Scientist: The target is a dodecin domain-containing protein from Arthrobacter, possibly just one domain of it.

Target sequence: MTQHRSAFSLTVTAPSGQPPESEIDQAVQTAITEALKEGTQGIKVTRHDYATFTVELAEDVTFGTTLEIDLVEHGHTKRR

Starting minibinder: DDNVNAFLLQRVISEDDGTRTYLLSLYLRDKATGEIRVHDFIATVLIKDLRDGGSVRVEFDFVDNGIRYRLTVIIYENTYTWELVEV

Backbone model:
Amino acid sequence: MTQHRSAFSLTVTAPSGQPPESEIDQAVQTAITEALKEGTQGIKVTRHDYATFTVELAEDVTFGTTLEIDLVEHGHTKRR
Amino acid sequence: DDNVNAFLLQRVISEDDGTRTYLLSLYLRDKATGEIRVHDFIATVLIKDLRDGGSVRVEFDFVDNGIRYRLTVIIYENTYTWELVEV
Repeated sequence: MTQHRSAFSLTVTAPSGQPPESEIDQAVQTAITEALKEGTQGIKVTRHDYATFTVELAEDVTFGTTLEIDLVEHGHTKRR
Repeated sequence: DDNVNAFLLQRVISEDDGTRTYLLSLYLRDKATGEIRVHDFIATVLIKDLRDGGSVRVEFDFVDNGIRYRLTVIIYENTYTWELVEV
């Protein structure tokens, strides 16, 4: 299927070099709201660098759960 | 569940001296109204209990919109599963 991209994806970049915790929390809450409408996808949170995060609905994450991926810290993946 | 769609967010909020504390936020969307309600729970576990394929089971009873529920969470080292039932 060529349409396996998430229905919701938001990338957040911190403006002053600090992790954007408040923006990440808001993006996660929005993603949960979207996930609850369909009930089919979980949420993937990916850290691309210390200041840049993507929050997205993902078919490869179980609905009702989150998966956190940190590409900066040794590629270590945390599932939720 | 016939009344709500549910999503459980598990976050690590602290680690201290061999223990780990999770914030467990249960998001419920009311199927009749679309209202989203959030219930927060705290679980503290010994990190050693998660090693070598171990897990920790926690349960929370609560009331939402007049209905009594039991949330059961099985916490593993790198993932979690959960079940919500009316009791």

Where is the site?

Colleague: It spans a target helix, from Asp25 to Lys37, and neighbouring strands and loops, including Gly42, Ile43 and Phe63 through Glu68. All the structures and binding effects here are computed, and none is measured. Each mutant alters the template, the best binder so far.

Scientist: Take Asn5→Asp/Phe7→Ala/Tyr27→Leu. What do the original residues touch?

Colleague: Asn5, on the binder's first strand, hydrogen-bonds to the backbone of target Leu36. Phe7 nestles among target Ile32, Ala35, Leu36, Gly42, Ile43 and Phe63 through Thr66, while second-strand Tyr27 meets target Ile32. The modelled interface deteriorates sharply, and no reliable pose emerges. Alanine probably leaves the pocket around binder position 7 empty.

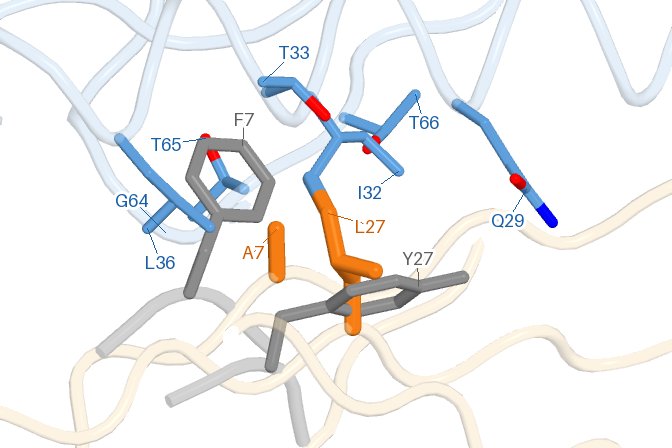
Phe7→Ala and Tyr27→Leu near target Ile32, Leu36 and Thr66, with old side chains gray, new ones orange and target residues blue. The close-ups each come from a single predicted structure, whose polar contacts are dashed; the text counts only contacts that most of the models share.

Scientist: What about Phe7→Trp/Tyr27→Val/Tyr80→Phe?

Colleague: Tyr80, on the binder's sixth strand, rests on target Thr65 and hydrogen-bonds to the Thr66 backbone. The predicted effect is strongly negative, with placement uncertain. Tryptophan may crowd the pocket, and phenylalanine lacks tyrosine's bonding hydroxyl.

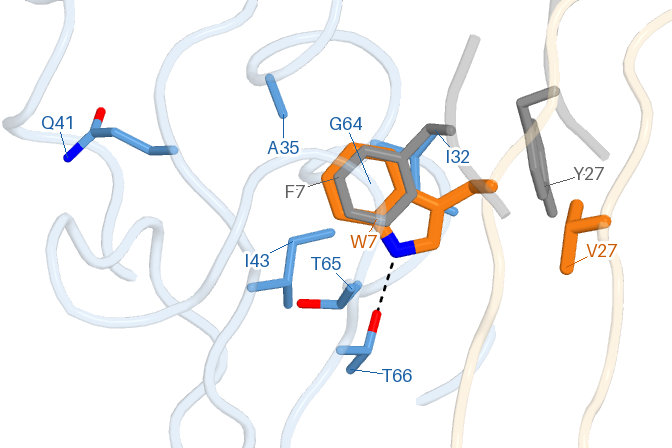
Phe7→Trp and Tyr27→Val beside target Ile32, Ile43 and Thr65.

Scientist: And Ala6→Gln/Arg11→Glu?

Colleague: Ala6 only grazes target Leu36, Phe63 and Gly64, while Arg11 forms a salt bridge with target Asp25. This mutant is predicted to diminish binding. Its pose is unresolved, but glutamate would plausibly repel that aspartate.

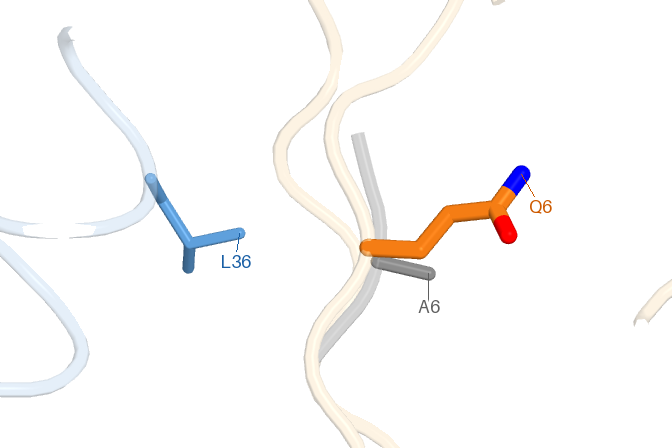
Ala6→Gln beside target Leu36.

Scientist: How does Phe7→Tyr/Asn78→Met/Tyr80→Ile fare?

Colleague: Besides the two rings on the binder, it changes loop residue Asn78, which brushes target Arg79 and Arg80. The modelled interface deteriorates, leaving no trustworthy pose. Burying a hydroxyl in the pocket or losing the binder's Tyr80 hydrogen bond could be responsible.

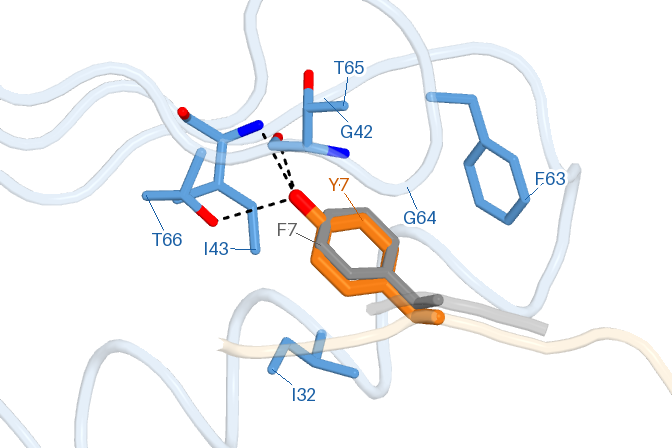
Phe7→Tyr near target Ile32, Ile43 and Phe63.

Scientist: What happens with Phe7→His/Arg29→Lys/Trp82→Tyr?

Colleague: Arg29, on the binder's second strand, lies against target Leu36. Trp82, on the sixth, packs against target Gly64 and hydrogen-bonds to its backbone. The modelled interface improves greatly, and this becomes the template. His7 covers less of the pocket but hydrogen-bonds to target Thr66. Lys29 keeps the leucine contact, and Tyr82 keeps its bond while also reaching target Thr65. Binder Asn5 loses its hydrogen bond. The added polar contact and tyrosine's fit may help, though neither is tested alone.

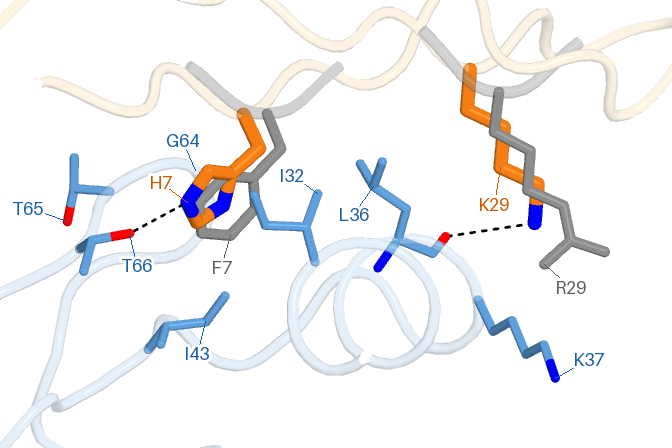
Phe7→His and Arg29→Lys near target Ile32, Leu36 and Thr66.

Scientist: From there, what does Asn5→Asp/Leu9→Gln/Tyr80→Phe do?

Colleague: Asn5 now touches target Phe63, Leu9 sits against target Val28, Ile32 and Thr66, and Tyr80 retains its backbone bond. The mutant is predicted to diminish binding severely and has no dependable pose. Polar glutamine probably suits that greasy helix face poorly, and the tyrosine hydroxyl is gone too.

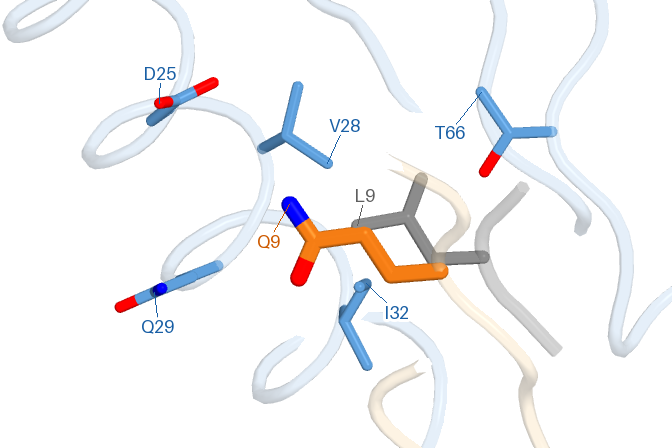
Leu9→Gln near target Val28, Ile32 and Thr66.

Scientist: Suppose the mutations are Leu8→Ile/Leu9→Met.

Colleague: Leu9 covers that same patch, and Leu8 makes a backbone-to-backbone hydrogen bond with target Gly64. The predicted effect is heavily negative, and the binder cannot be placed with confidence. Both substitutions are conservative, so the contacts offer no clear explanation.

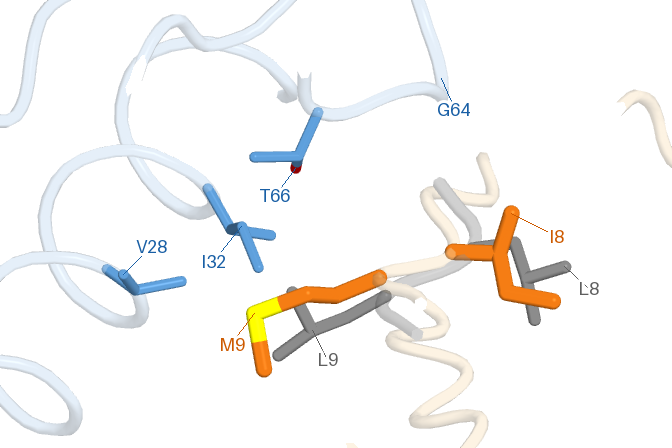
Leu9→Met and Leu8→Ile beside target Val28, Ile32, Gly64 and Thr66.

Scientist: His7 occupies the pocket, and Tyr82 lies over target Gly64 and Thr65. What about restoring the originals, His7→Phe/Tyr82→Trp?

Colleague: The modelled interface deteriorates. Phe7 spreads further through the pocket but lacks the bond to target Thr66, and Trp82 loses target Thr65. Since Lys29 remains, lysine alone seems unable to account for the earlier gain.

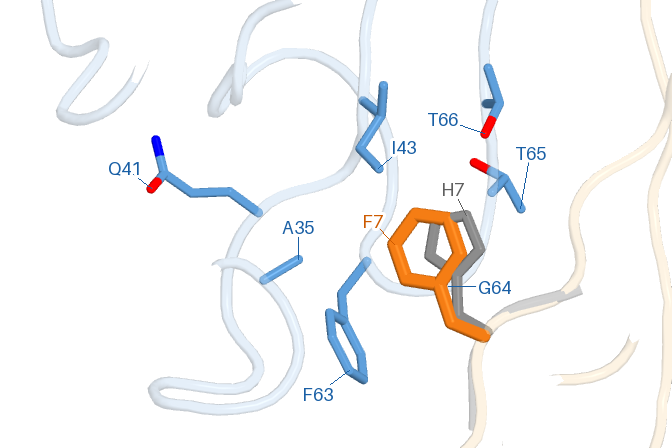
His7→Phe near target Ala35, Ile43 and Phe63.

Scientist: And His7→Leu/Arg11→Lys, which changes the pocket residue and the partner of target Asp25?

Colleague: That is predicted to diminish binding substantially, without a credible pose. Lysine preserves the charge but has less reach, while leucine offers neither a flat ring nor a hydrogen bond. Either could matter.

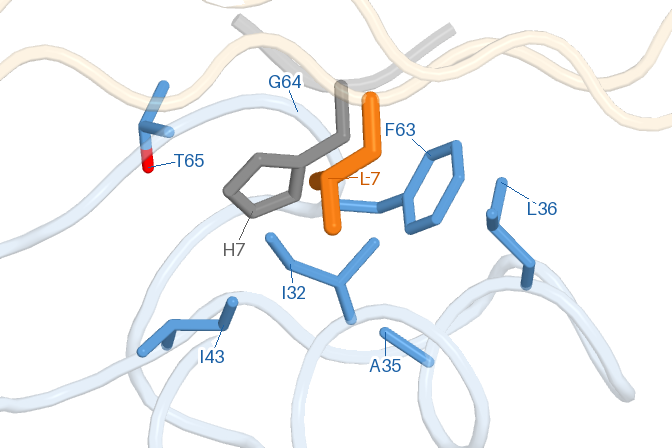
His7→Leu among target Ile32, Leu36 and Ile43.

Scientist: What of His7→Phe/Leu9→Trp? Those residues contact the pocket and the patch around target Val28.

Colleague: The predicted effect is positive, making this the template. Phe7 fills the pocket, and Trp9 keeps leucine's contacts while extending to target Asp25. Binder Tyr80 gains another hydrogen bond to target Thr66, although Arg11 loses its salt bridge. The larger indole likely covers the helix better, and histidine is evidently dispensable in this setting.

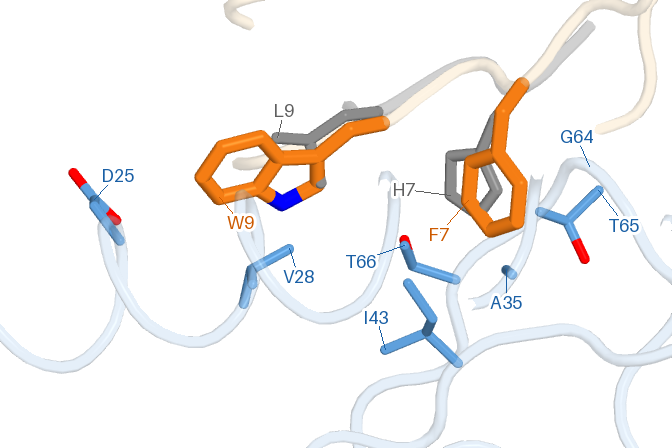
His7→Phe and Leu9→Trp near target Asp25, Val28, Ile43 and Thr66.

Scientist: How about Asn5→Leu/Trp9→Ala/Tyr82→Phe?

Colleague: Here Asn5 just skims target Leu36, Trp9 covers the helix, and Tyr82 bonds to target Gly64. The modelled interface deteriorates. Leu5 packs against target Leu36 and Phe63, and the salt bridge returns, but Ala9 hardly reaches target Ile32 and Phe82 loses both its hydrogen bond and target Thr65. Those losses probably outweigh the gains.

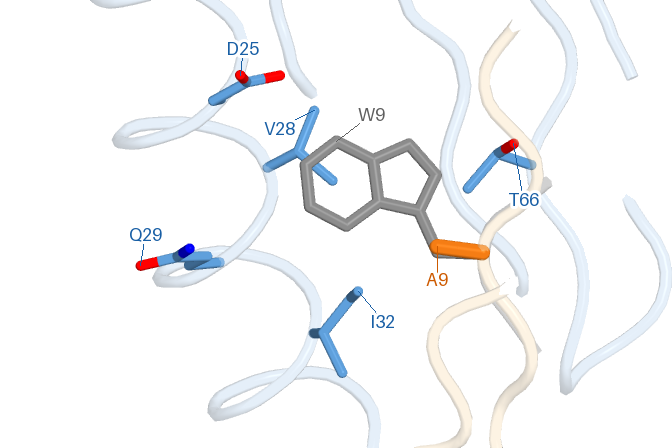
Trp9→Ala beside target Asp25, Val28 and Ile32.

Scientist: And Asn5→Leu/Ala6→Pro/Gln10→Glu?

Colleague: All are marginal first-strand contacts, with Asn5 near target Leu36, Ala6 near Phe63 and Gly64, and Gln10 near Thr66 and Glu68. The combination is predicted to boost binding and is carried forward as the template. Leu5 settles against target Leu36 and Phe63, and Arg11 regains its salt bridge. Pro6 and Glu10 stay peripheral. Extra hydrophobic packing is a plausible cause, though proline might also stiffen the backbone.

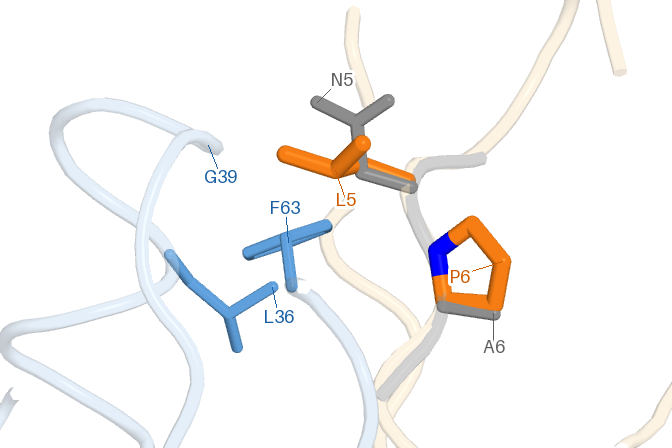
Asn5→Leu and Ala6→Pro near target Leu36, Gly39 and Phe63.

Scientist: What does Phe7→Glu/Lys29→Arg/Ile36→Leu do?

Colleague: Phe7 fills the pocket, and Lys29 now both packs against target Leu36 and bonds to its backbone. The binder's own Ile36, on its third strand, touches target Thr33 and Leu36. The predicted effect is severely negative, and the binder shifts. Glu7 retains only target Leu36, Arg29 has no lasting contact, and the new leucine merely grazes target Thr33. Binder Trp9 moves toward the pocket, while Leu5's packing and Leu8's backbone bond disappear. The cost of burying a charge likely drives this rearrangement.

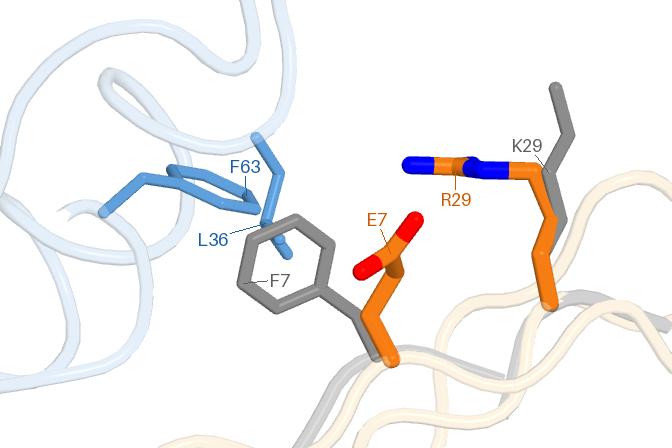
Phe7→Glu and Lys29→Arg near target Leu36 and Phe63, with the template overlaid on the mutant's pose.

Scientist: Consider Glu15→Pro/Lys29→Ile/Ile36→Leu. The last two hold the target helix, but what about Glu15?

Colleague: It has no persistent target contact. The modelled interface deteriorates markedly. Pro15 also stays clear, Ile29 touches target Leu36 without the hydrogen bond, and binder Leu36 disengages. Tyr27 picks up target Gln29, but Phe7 and Trp9 shed contacts. The hold on the helix seems to loosen, and proline may also distort the first strand.

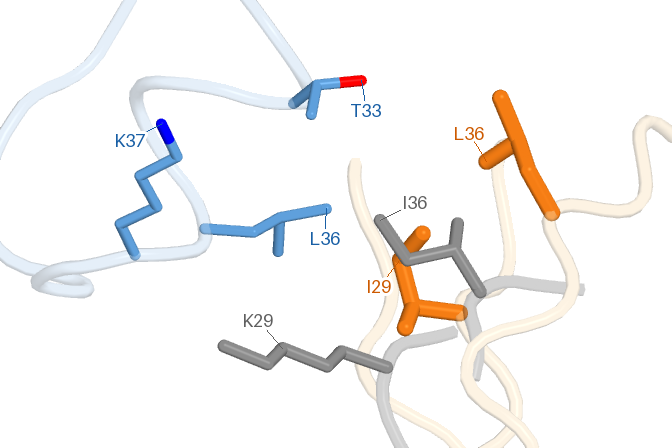
Lys29→Ile and Ile36→Leu beside target Thr33, Leu36 and Lys37.

Scientist: What about Arg11→His/Tyr27→Trp/Tyr80→His? Those residues meet target Asp25, Ile32 and the Thr65–Thr66 pair, respectively.

Colleague: The mutant is predicted to diminish binding. Trp27 adds target Gln29, but His11 loses the salt bridge, and His80 packs against both threonines without hydrogen-bonding. The histidines are probably too short to reproduce those polar contacts.

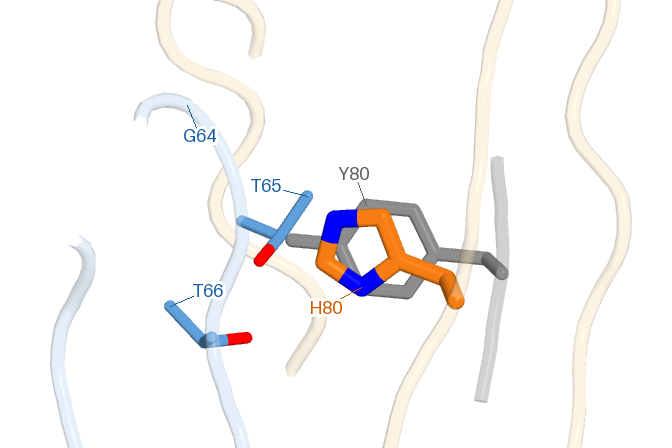
Tyr80→His beside target Gly64, Thr65 and Thr66.

Scientist: And Phe7→Tyr/Trp9→His/Asn78→Ser?

Colleague: Phe7 is in the pocket, Trp9 now also touches target Gln29, and Asn78 rests on target Thr77. The predicted effect is strongly negative. Tyr7 hydrogen-bonds to target Thr66 and the backbones of Ile43 and Thr65, and His9 also bonds to Thr66. However, His9 keeps only target Val28 on the helix, Ser78 leaves target Thr77, and binder Tyr80 loses a bond. New hydrogen bonds apparently fail to compensate for the lost packing.

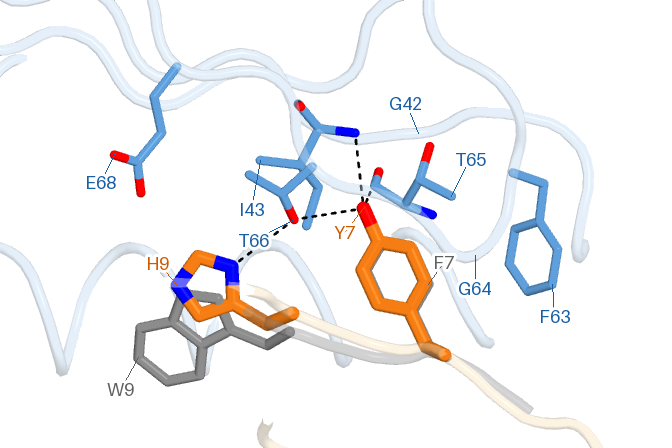
Phe7→Tyr and Trp9→His near target Ile43, Thr65 and Thr66.

Scientist: How does Val12→Ile/Ile36→Val/Tyr80→His turn out?

Colleague: Binder Val12 contacts target Arg79, while Ile36 meets the target helix and Tyr80 bonds to target Thr66. The modelled interface deteriorates. Ile12 makes only glancing contact, Val36 loses target Thr33, and His80 again lacks hydrogen bonds. Phe7 and Trp9 also lose some packing, suggesting that small changes at the rim can disturb the centre.

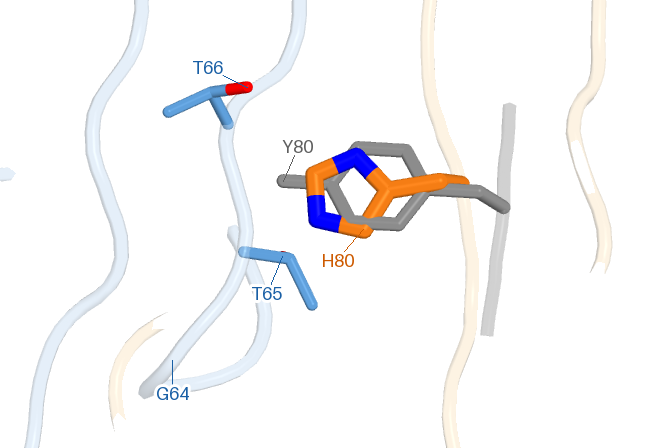
Tyr80→His near target Gly64, Thr65 and Thr66.

Scientist: What about Leu5→Val/Phe7→Tyr/Leu8→Ala? These cover target Leu36 and Phe63, fill the pocket and pair with target Gly64.

Colleague: That is predicted to diminish binding greatly. Val5 keeps its contacts, and Tyr7 bonds to the backbones of target Ile43 and Thr65. Yet Ala8 loses the backbone pairing, and despite new binder contacts with target Lys78 and Arg80, Trp9 and Tyr80 both let go of target Thr66. Alanine still has the necessary backbone atoms, so the strand probably sits differently.

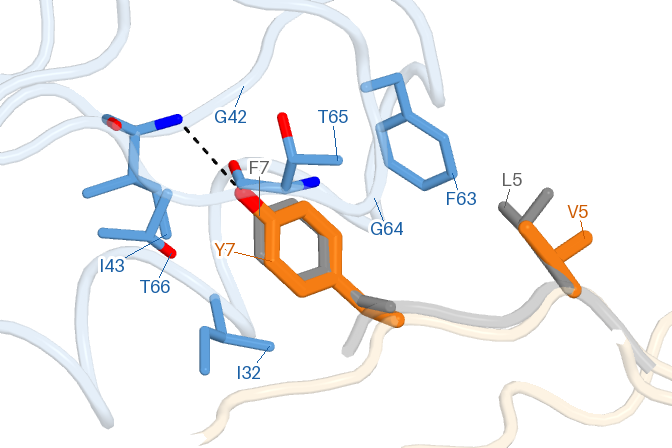
Phe7→Tyr and Leu5→Val near target Ile43, Phe63 and Thr65.

Scientist: Which design comes out best overall?

Colleague: The one carrying Asn5→Leu/Ala6→Pro/Leu9→Trp/Gln10→Glu/Arg29→Lys/Trp82→Tyr. Its modelled interface improves greatly over the start and is confidently predicted.

Final sequence: DDNVLPFLWERVISEDDGTRTYLLSLYLKDKATGEIRVHDFIATVLIKDLRDGGSVRVEFDFVDNGIRYRLTVIIYENTYTYELVEV

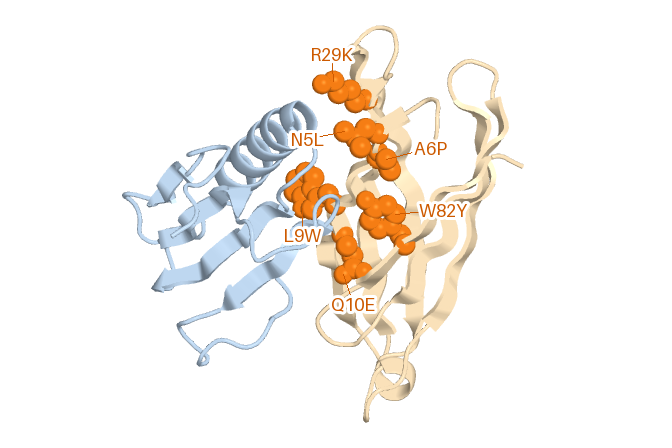
The whole final complex, with the target pale blue, the binder pale orange and side chains differing from the start as orange spheres.

Scientist: So what does this target want from a binder?

Colleague: The predictions favor a first strand with Phe7 in the pocket by target Ile32 and Ile43, Trp9 across the helix, and Leu5 against target Leu36 and Phe63. Histidine can also serve at binder position 7. Leu8 pairs its backbone with target Gly64, and Arg11 supplies a long, positive partner for target Asp25. The hydroxyl-bearing rings of Tyr80 and Tyr82 engage target Thr66 and Gly64, while binder Tyr27, Lys29 and Ile36 support the helix contact.

Because mutations always come in groups, individual preferences remain inferences. Still, the predictions argue against a charge or tiny side chain at binder position 7, a small or polar one at 9, and an acid at 11. They also disfavor removing the tyrosine hydroxyls, disturbing the backbone pairing, or trading broad hydrophobic packing for extra hydrogen bonds.